A minibinder for small ribosomal subunit protein uS8c

The target is small ribosomal subunit protein uS8c from Mesangiospermae.

Target sequence: MRAPEAANTPLRLVTKGLGLYGKVTMVRVSVLNDALKSMYNAEKRGKRQVMIRPSSKVIIKFLMVMQKHGYIGEFEYVDDHRSGKIVVELNGRLNKCGVISPRFDVGVKEIEGWTARLLPSRQFGYIVLTTSAGIMDHEEARRKNVGGKVLGFFY

Starting binder: PSLEEEKQMLIEQIKELMEHMELSKKQKRELLEKMRALLAAAKTKKEAQLVFLMILMMAMRVAAKNDAERKRRRASGIGPNQ

Predicted structure:
């Protein structure tokens, strides 16, 4: 009887072509998606805290936007000598958050059209964008007169 | 993908997102009906993508109101026997 994996596939197999690039991109989106899913699940269960592993700049900046609008409490980076952890305090205000899979561009004119048609004074929730000026919600992007790529949402 | 393929992909995406939102069957149907009406007027992929975002924000607003109402009822104990 033989072990099924004796012969090997070199891990450096593909550095060119869209296959490897596509896999790396999916892993980064998966990391943010997993973090947001953990937060949603913890909030739904009534937990006061959730631990997010691994940490990343994108996750931290997304959390900063949510905190700015009061959807989560304080959060703290914890160095675990690996990829890091983030402990997030939950306050019962977060209903759902997630990544928007199609990462398409939106400009300032389109964002202004949203606010005009959606009655901004009754806003329940935010679209988070990646812009040249950083990761921010769609209202901040409008105020700074920048567009960007859609990243996710929370409400 | 072609414009019509893009529109269909966006419809499927919004259906998937709404499945996990606090929305009634009537609310989902009305949002999809509005999405299809707006997509019929969309002439570019960009316009279709903007329709998707508008419908998503509308769905989020409705779901957030439903979630808040559900949370208030549980927290306050308001029921028919109060």
């Amino acid at each position: 009887m033989r072990a099924p994996e004796a012969a090997n596939t070199p891990l450096r197999l593909v550095t060119k072509g869209l296959g490897l690039y596509g896999k790396v991109t999916m892993v980064r989106v998966s990391v943010l998606n997993d973090a947001l899913k953990s937060m949603y699940n913890a909030e739904k269960r009534g937990k006061r805290q959730v631990m997010i592993r691994p940490s990343s700049k994108v996750i931290i900046k997304f959390l900063m936007v949510m905190q700015k609008h009061g959807y989560i409490g304080e959060f703290e980076y914890v160095d675990d000598h690996r990829s890091g952890k983030i402990v997030v305090e939950l306050n019962g205000r977060l209903n759902k958050c997630g990544v928007i899979s199609p990462r398409f561009d939106v400009g300032v004119k389109e964002i202004e059209g949203w606010t005009a048609r959606l009655l901004p004074s009754r806003q329940f929730g935010y679209i988070v964008l990646t812009t040249s000026a950083g990761i921010m919600d769609h209202e901040e992007a409008r105020r700074k007169n920048v567009g960007g790529k859609v990243l996710g949402f929370f409400y | 993908p072609s414009l019509e393929e893009e529109k269909q992909m966006l419809i499927e995406q919004i259906k998937e997102l709404m499945e996990h939102m606090e929305l009634s069957k009537k609310q989902k149907r009305e949002l999809l009906e509005k999405m299809r009406a707006l997509l019929a007027a969309a002439k570019t992929k960009k316009e279709a993508q903007l329709v998707f975002l508008m419908i998503l924000m509308m769905a989020m607003r409705v779901a957030a109101k439903n979630d808040a109402e559900r949370k208030r009822r549980r927290a306050s104990g308001i029921g028919p026997n109060q």

Every structure and binding effect described here is a computed prediction, not a measurement.

The first design makes L53V+L56F in the binder's third helix and comes out far behind the starting sequence in the prediction, so the start remains the baseline. Originally L53 rests against target F104, W114 and V150, and L56 against target I100. After the change, the binder cannot be placed on the target with confidence. A shorter side chain at 53 and a bulkier one at 56 may spoil the fit to this hydrophobic patch, though either could be responsible.

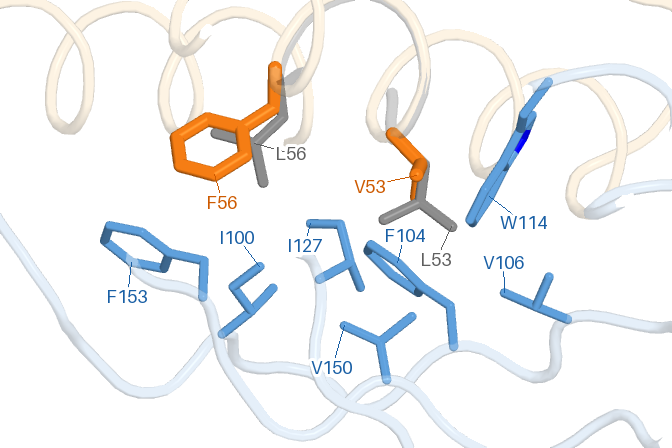
L53V+L56F near target I100, F104, W114 and V150, with old side chains in gray, new ones in orange and target residues in blue. Each close-up shows one of several predicted models, with close polar atoms joined by dashes; the text follows the consensus of the predictions, so the two can differ.

F52V+A64L, also in helix 3, leaves predicted binding about the same and is not kept. Binder F52 touches target I100 and F104, whereas valine makes no lasting contact. Leucine at 64 meets target F124 and Y155, as alanine did. The binder shifts and its H20 settles against target Y40, so gains and losses may cancel.

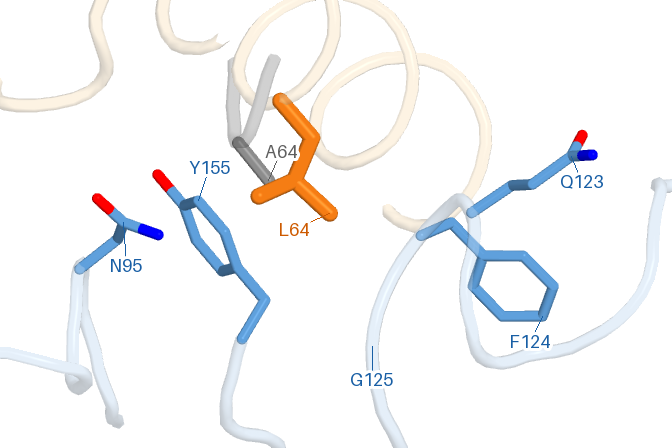
A64L beside target F124 and Y155.

M21Q+Q49R is predicted to weaken binding, and the baseline stands. M21, in the loop after the binder's first helix, lies against target Y155, a contact that glutamine gives up. R49 in helix 3 keeps the contact with target F104, but nearby binder K46 loses its hydrogen bond to the backbone of target D105. Removing a nonpolar partner from the tyrosine ring is a plausible cost, although the two substitutions are not separated.

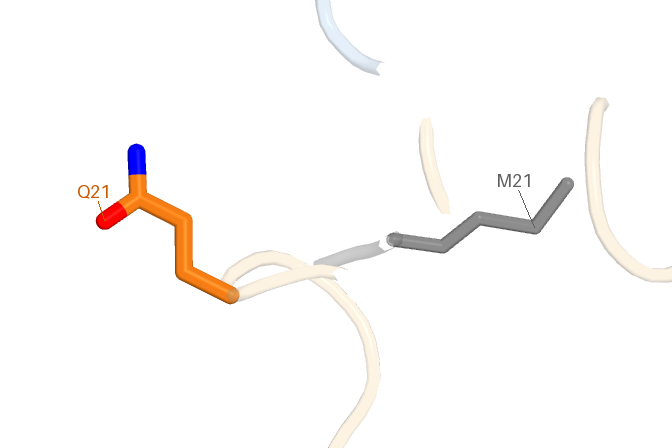
M21Q, with the old binder overlaid on the new model and no target residue near enough to draw.

With A64H+D67Y in helix 3, the design falls far behind in the prediction and is dropped. Histidine at 64 still touches target F124 but no longer Y155. Tyrosine at 67 stays against target N95 and adds a hydrogen bond to the G92 backbone, while binder K71 loses its own bond to N95. Since leucine preserved both aromatic contacts at 64, the trouble there may be histidine's shape or polarity more than added bulk.

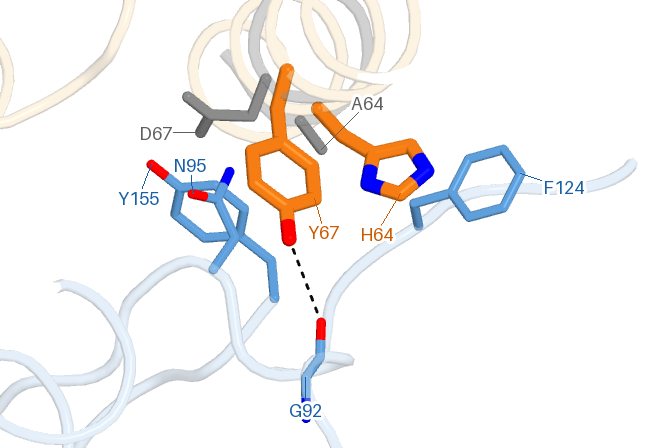
A64H+D67Y among target G92, N95, F124 and Y155.

I78G+P80S makes no appreciable difference to predicted binding and is not carried forward. Both positions are near the binder's C terminus, and neither has a lasting contact with the target before or after, which probably explains the indifference.

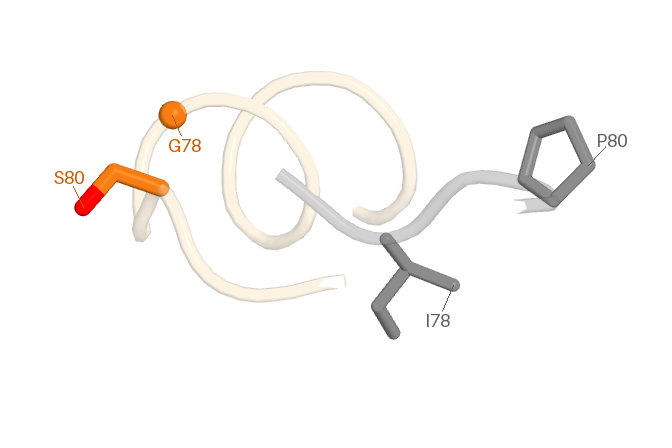
I78G+P80S, with the old binder overlaid on the new model and no target residue near enough to draw.

R61F, a single substitution in helix 3, comes out behind the baseline in the prediction and is set aside. The arginine lies along target L118 and F124 and donates a hydrogen bond to the L118 backbone. Phenylalanine touches target L119, P120 and F124 but cannot make that bond, and binder K65 loses hold of F124. The site seems to suit a flexible chain with a polar tip better than a rigid ring.

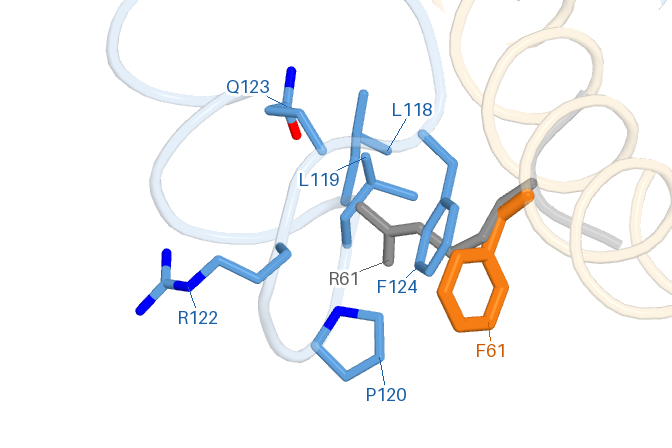
R61F near target L118, L119, P120 and F124.

For M58I+D67R, both in helix 3, the prediction is weaker binding, so neither is kept. Binder M58 only grazes target L118, and isoleucine has no lasting contact. R67 adds hydrogen bonds to target N95 and the backbones of G92 and R93. However, binder K71 loses its bond to N95, and binder M60 separates from target Y126 and I127. New hydrogen bonds at the edge may not repay losses in the hydrophobic center.

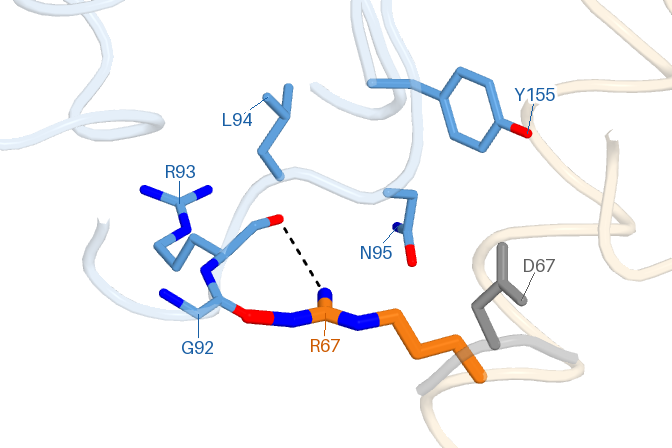
D67R beside target G92, R93 and N95.

Q13D+A63M is predicted to weaken binding greatly and is discarded. Q13 in helix 1 brushes target S101 and P102, which aspartate does not. In helix 3, methionine at 63 reaches target F124 as well as the Y155 that alanine touched. The binder moves, separating its L53 from target W114 and its M54 from target R117. The larger residue at 63 may be levering the helix out of place, though Q13D could contribute.

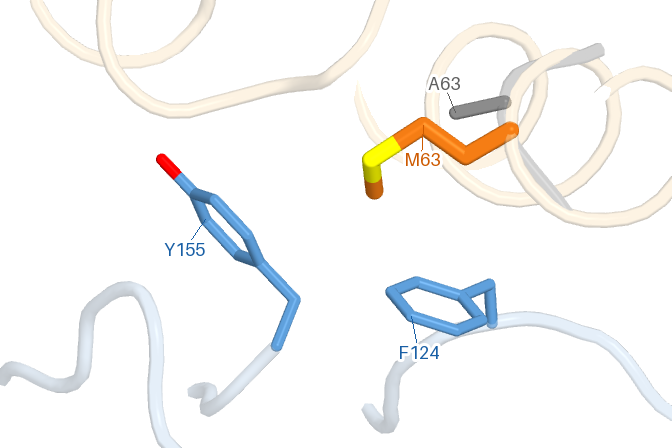
A63M by target F124 and Y155, with the old binder overlaid on the new model.

H20D+F52L comes out ahead in the prediction and becomes the baseline. H20 in helix 1 makes only glancing contact with target Y40 and K96. Aspartate sits against both, with a salt bridge to K96 and a backbone hydrogen bond involving Y40. In helix 3, L52 keeps target F104 but lets go of I100. Pairing an acid with the lysine is the likelier source of the gain, although F52L is not tested alone.

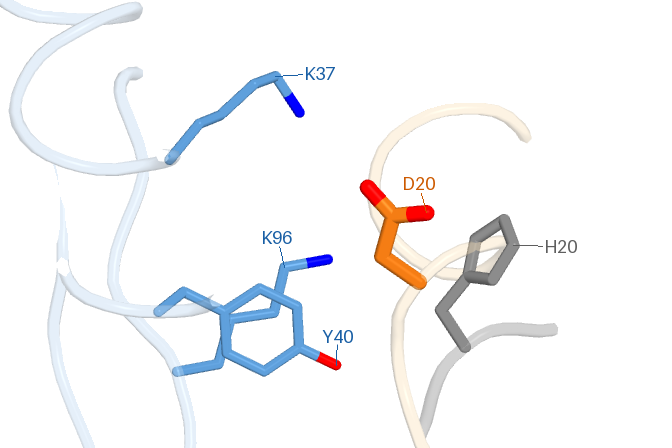
H20D near target K37, Y40 and K96.

L17D+D67Q lands far behind this baseline in the prediction and is not adopted. L17 in helix 1 leans on target F153. Aspartate keeps the backbone hydrogen bond with target K96 but loses the ring contact, while Q67 swaps close packing with target N95 for a hydrogen bond. A short, charged side chain is probably a poor neighbor for phenylalanine, though the change at 67 may share the cost.

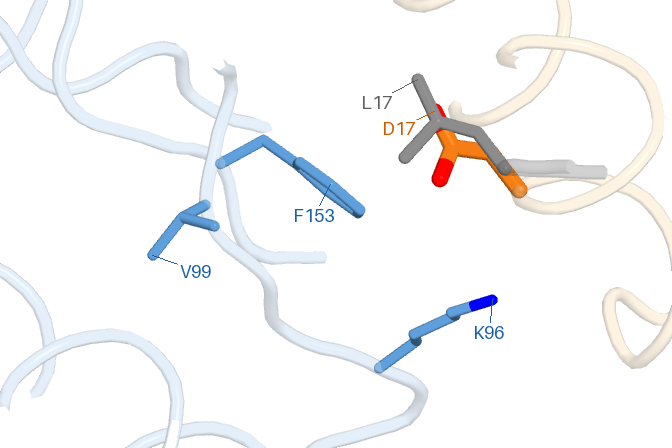
L17D near target K96, V99 and F153.

L17H on its own is predicted to strengthen binding, and the baseline now includes it. Histidine keeps leucine's contact with target F153, and a hydrogen bond to the target V99 backbone replaces the backbone bond with K96. Binder M21 also gains contact with K96. Polarity thus seems welcome at 17 when the side chain can still cover the phenylalanine, which histidine does and aspartate does not.

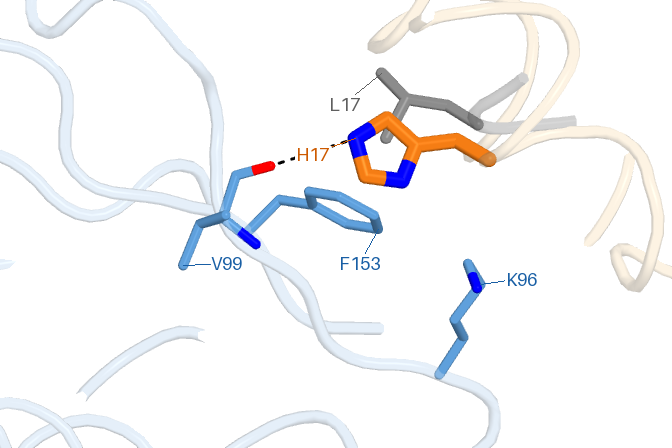
L17H beside target K96, V99 and F153.

E5S+D20E, both in helix 1, comes out about level in the prediction, leaving the baseline unchanged. Position 5 has no lasting target contact with either residue. Glutamate at 20 retains the salt bridge to target K96 and the contact with Y40, suggesting that charge matters more here than exact length.

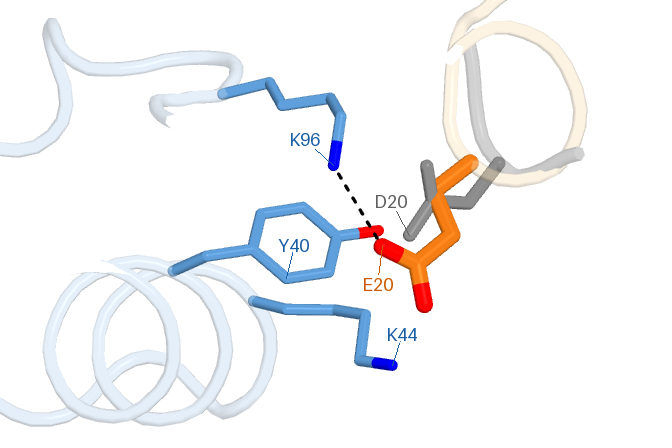
D20E near target Y40, K44 and K96.

With K26E+M54E, the design moves ahead in the prediction, and both substitutions join the baseline. Position 26 in helix 2 has no steady partner on the target before or after. M54 in helix 3 has none in the preceding baseline, but glutamate forms a salt bridge with target R117. Binder D20 also gains a bridge to target K44, and binder L53 reaches target I100. The R117 pairing is the most direct explanation, though both substitutions make the binder more negative, which may suit this basic surface.

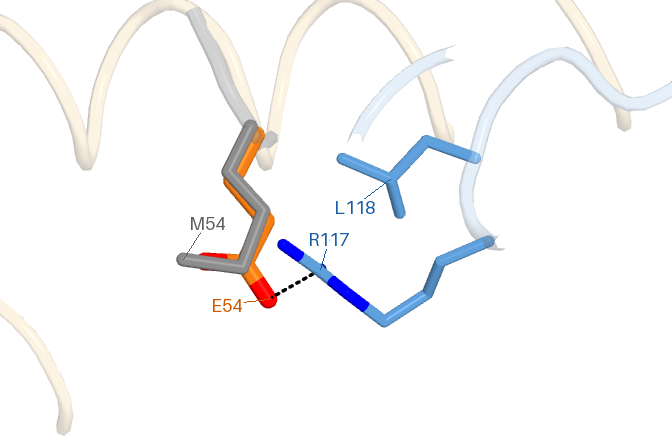
M54E beside target R117 and L118.

D20E+M21A is predicted to weaken binding sharply and is dropped. Binder M21 now nestles against target K96, F153 and Y155, whereas alanine only skims Y40 and Y155. E20 stays on target Y40 but lacks the salt bridges to K44 and K96. Because D20E was tolerated earlier, suspicion falls mainly on losing the methionine, which may also help position its acidic neighbor.

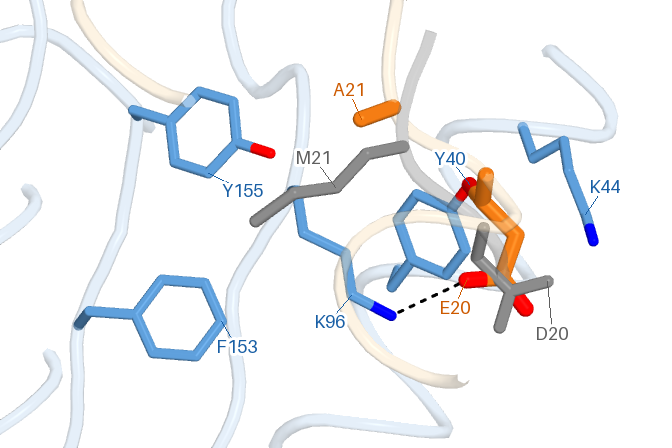
D20E+M21A among target Y40, K44, K96, F153 and Y155.

L56W+R61W in helix 3 puts the design far behind in the prediction, and the baseline holds. W56 touches target I100 and F153, as leucine did. W61 spreads along target S121 to F124, exchanging arginine's hydrogen bond to the R117 backbone for one to the R122 backbone. In helix 1, binder Q13 and H17 lose their bonds to the backbones of target S101 and V99. The large rings may keep that helix from seating closely.

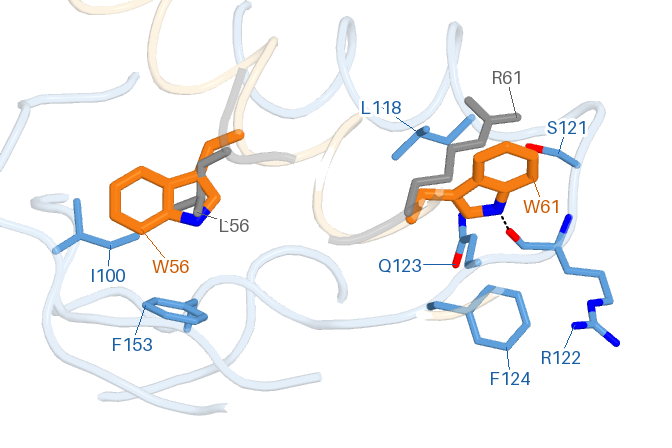
L56W+R61W near target I100, R122, F124 and F153.

Q49L+L53G, in the same helix, trails the baseline in the prediction and is not retained. L49 adds target P102 to the existing F104 contact. Glycine at 53, however, loses nearly all of leucine's contact with target I100, F104, W114 and V150. It probably leaves a cavity and may loosen the helix. Together with the earlier valine design, this suggests that 53 needs a full-length hydrophobic side chain.

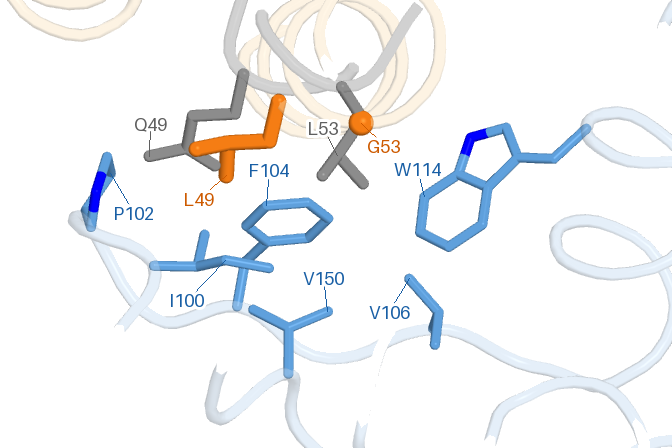
Q49L+L53G near target I100, P102, F104, W114 and V150.

M60Q alone is predicted to weaken binding substantially and is rejected. This helix 3 methionine lies against target G125, I127, F153 and Y155, and glutamine keeps only Y155. Binder M21 also loses target K96 and F153. The two side chains are similar in length, so the likely problem is a polar amide in a largely nonpolar site.

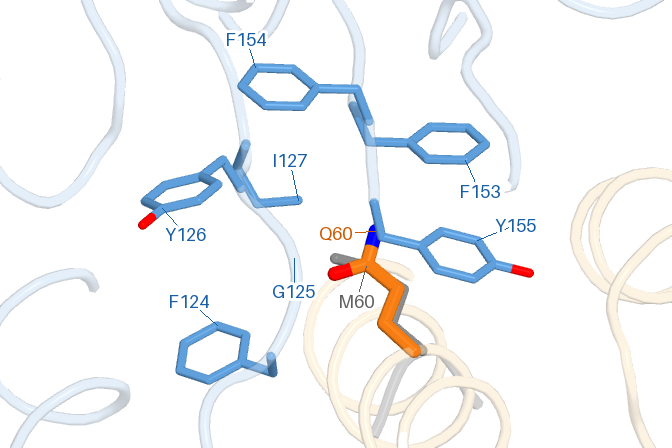
M60Q among target G125, I127, F153 and Y155.

M21F+E54Q comes out far behind in the prediction and is not kept. F21 in the binder loop holds target F153 and Y155 but loses K96, and binder H17 loses both F153 and its bond to the target V99 backbone. Neutral Q54 merely grazes target R117, with no salt bridge. Crowding by the ring and the missing charge could each contribute.

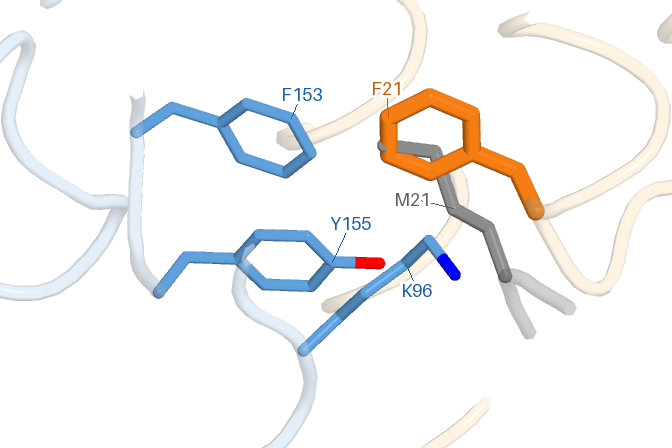
M21F beside target K96, F153 and Y155.

The best design overall carries L17H+H20D+K26E+F52L+M54E. It comes out far ahead of the start in the prediction, with a confidently modelled interface.

Final binder: PSLEEEKQMLIEQIKEHMEDMELSKEQKRELLEKMRALLAAAKTKKEAQLVLLEILMMAMRVAAKNDAERKRRRASGIGPNQ

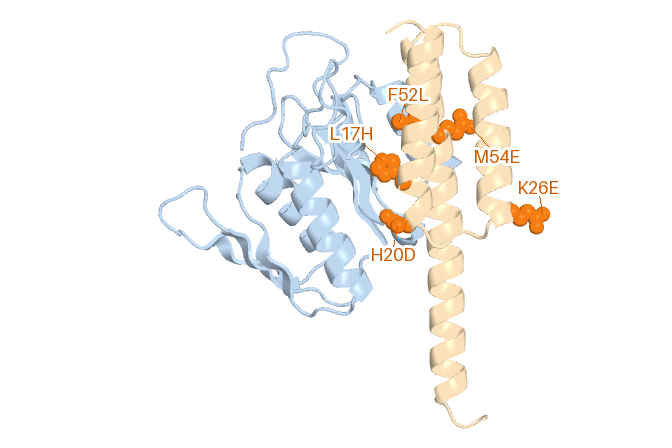
The whole final complex, with the target in pale blue, the binder in pale orange and side chains that differ from the start as orange spheres.

Against this target, the predictions favor a hydrophobic face on binder helix 3. L53, L56, M57 and M60 cover the target surface running from F104 and W114 through I100 and I127 to F153 and Y155, and binder M21 adds a flexible nonpolar side chain beside the last two. Around this center they favor polar residues with specific partners: histidine at binder 17 for target F153 and the V99 backbone, an acid at 20 for target K44 and K96, arginine at 61 for the target backbone near R117 and L118, and probably glutamate at 54 for R117 itself. Binder positions 5, 78 and 80 appear to matter little.

The clearest things to avoid, according to the predictions, are glutamine at binder 60 and phenylalanine at 61. Evidence from paired substitutions also argues against shortening 53, aromatic residues at 56, aspartate at 17, enlarging 63, and replacing M21 or D67. Extra contacts at one position offer no predicted benefit when the rest of the binder loses its fit.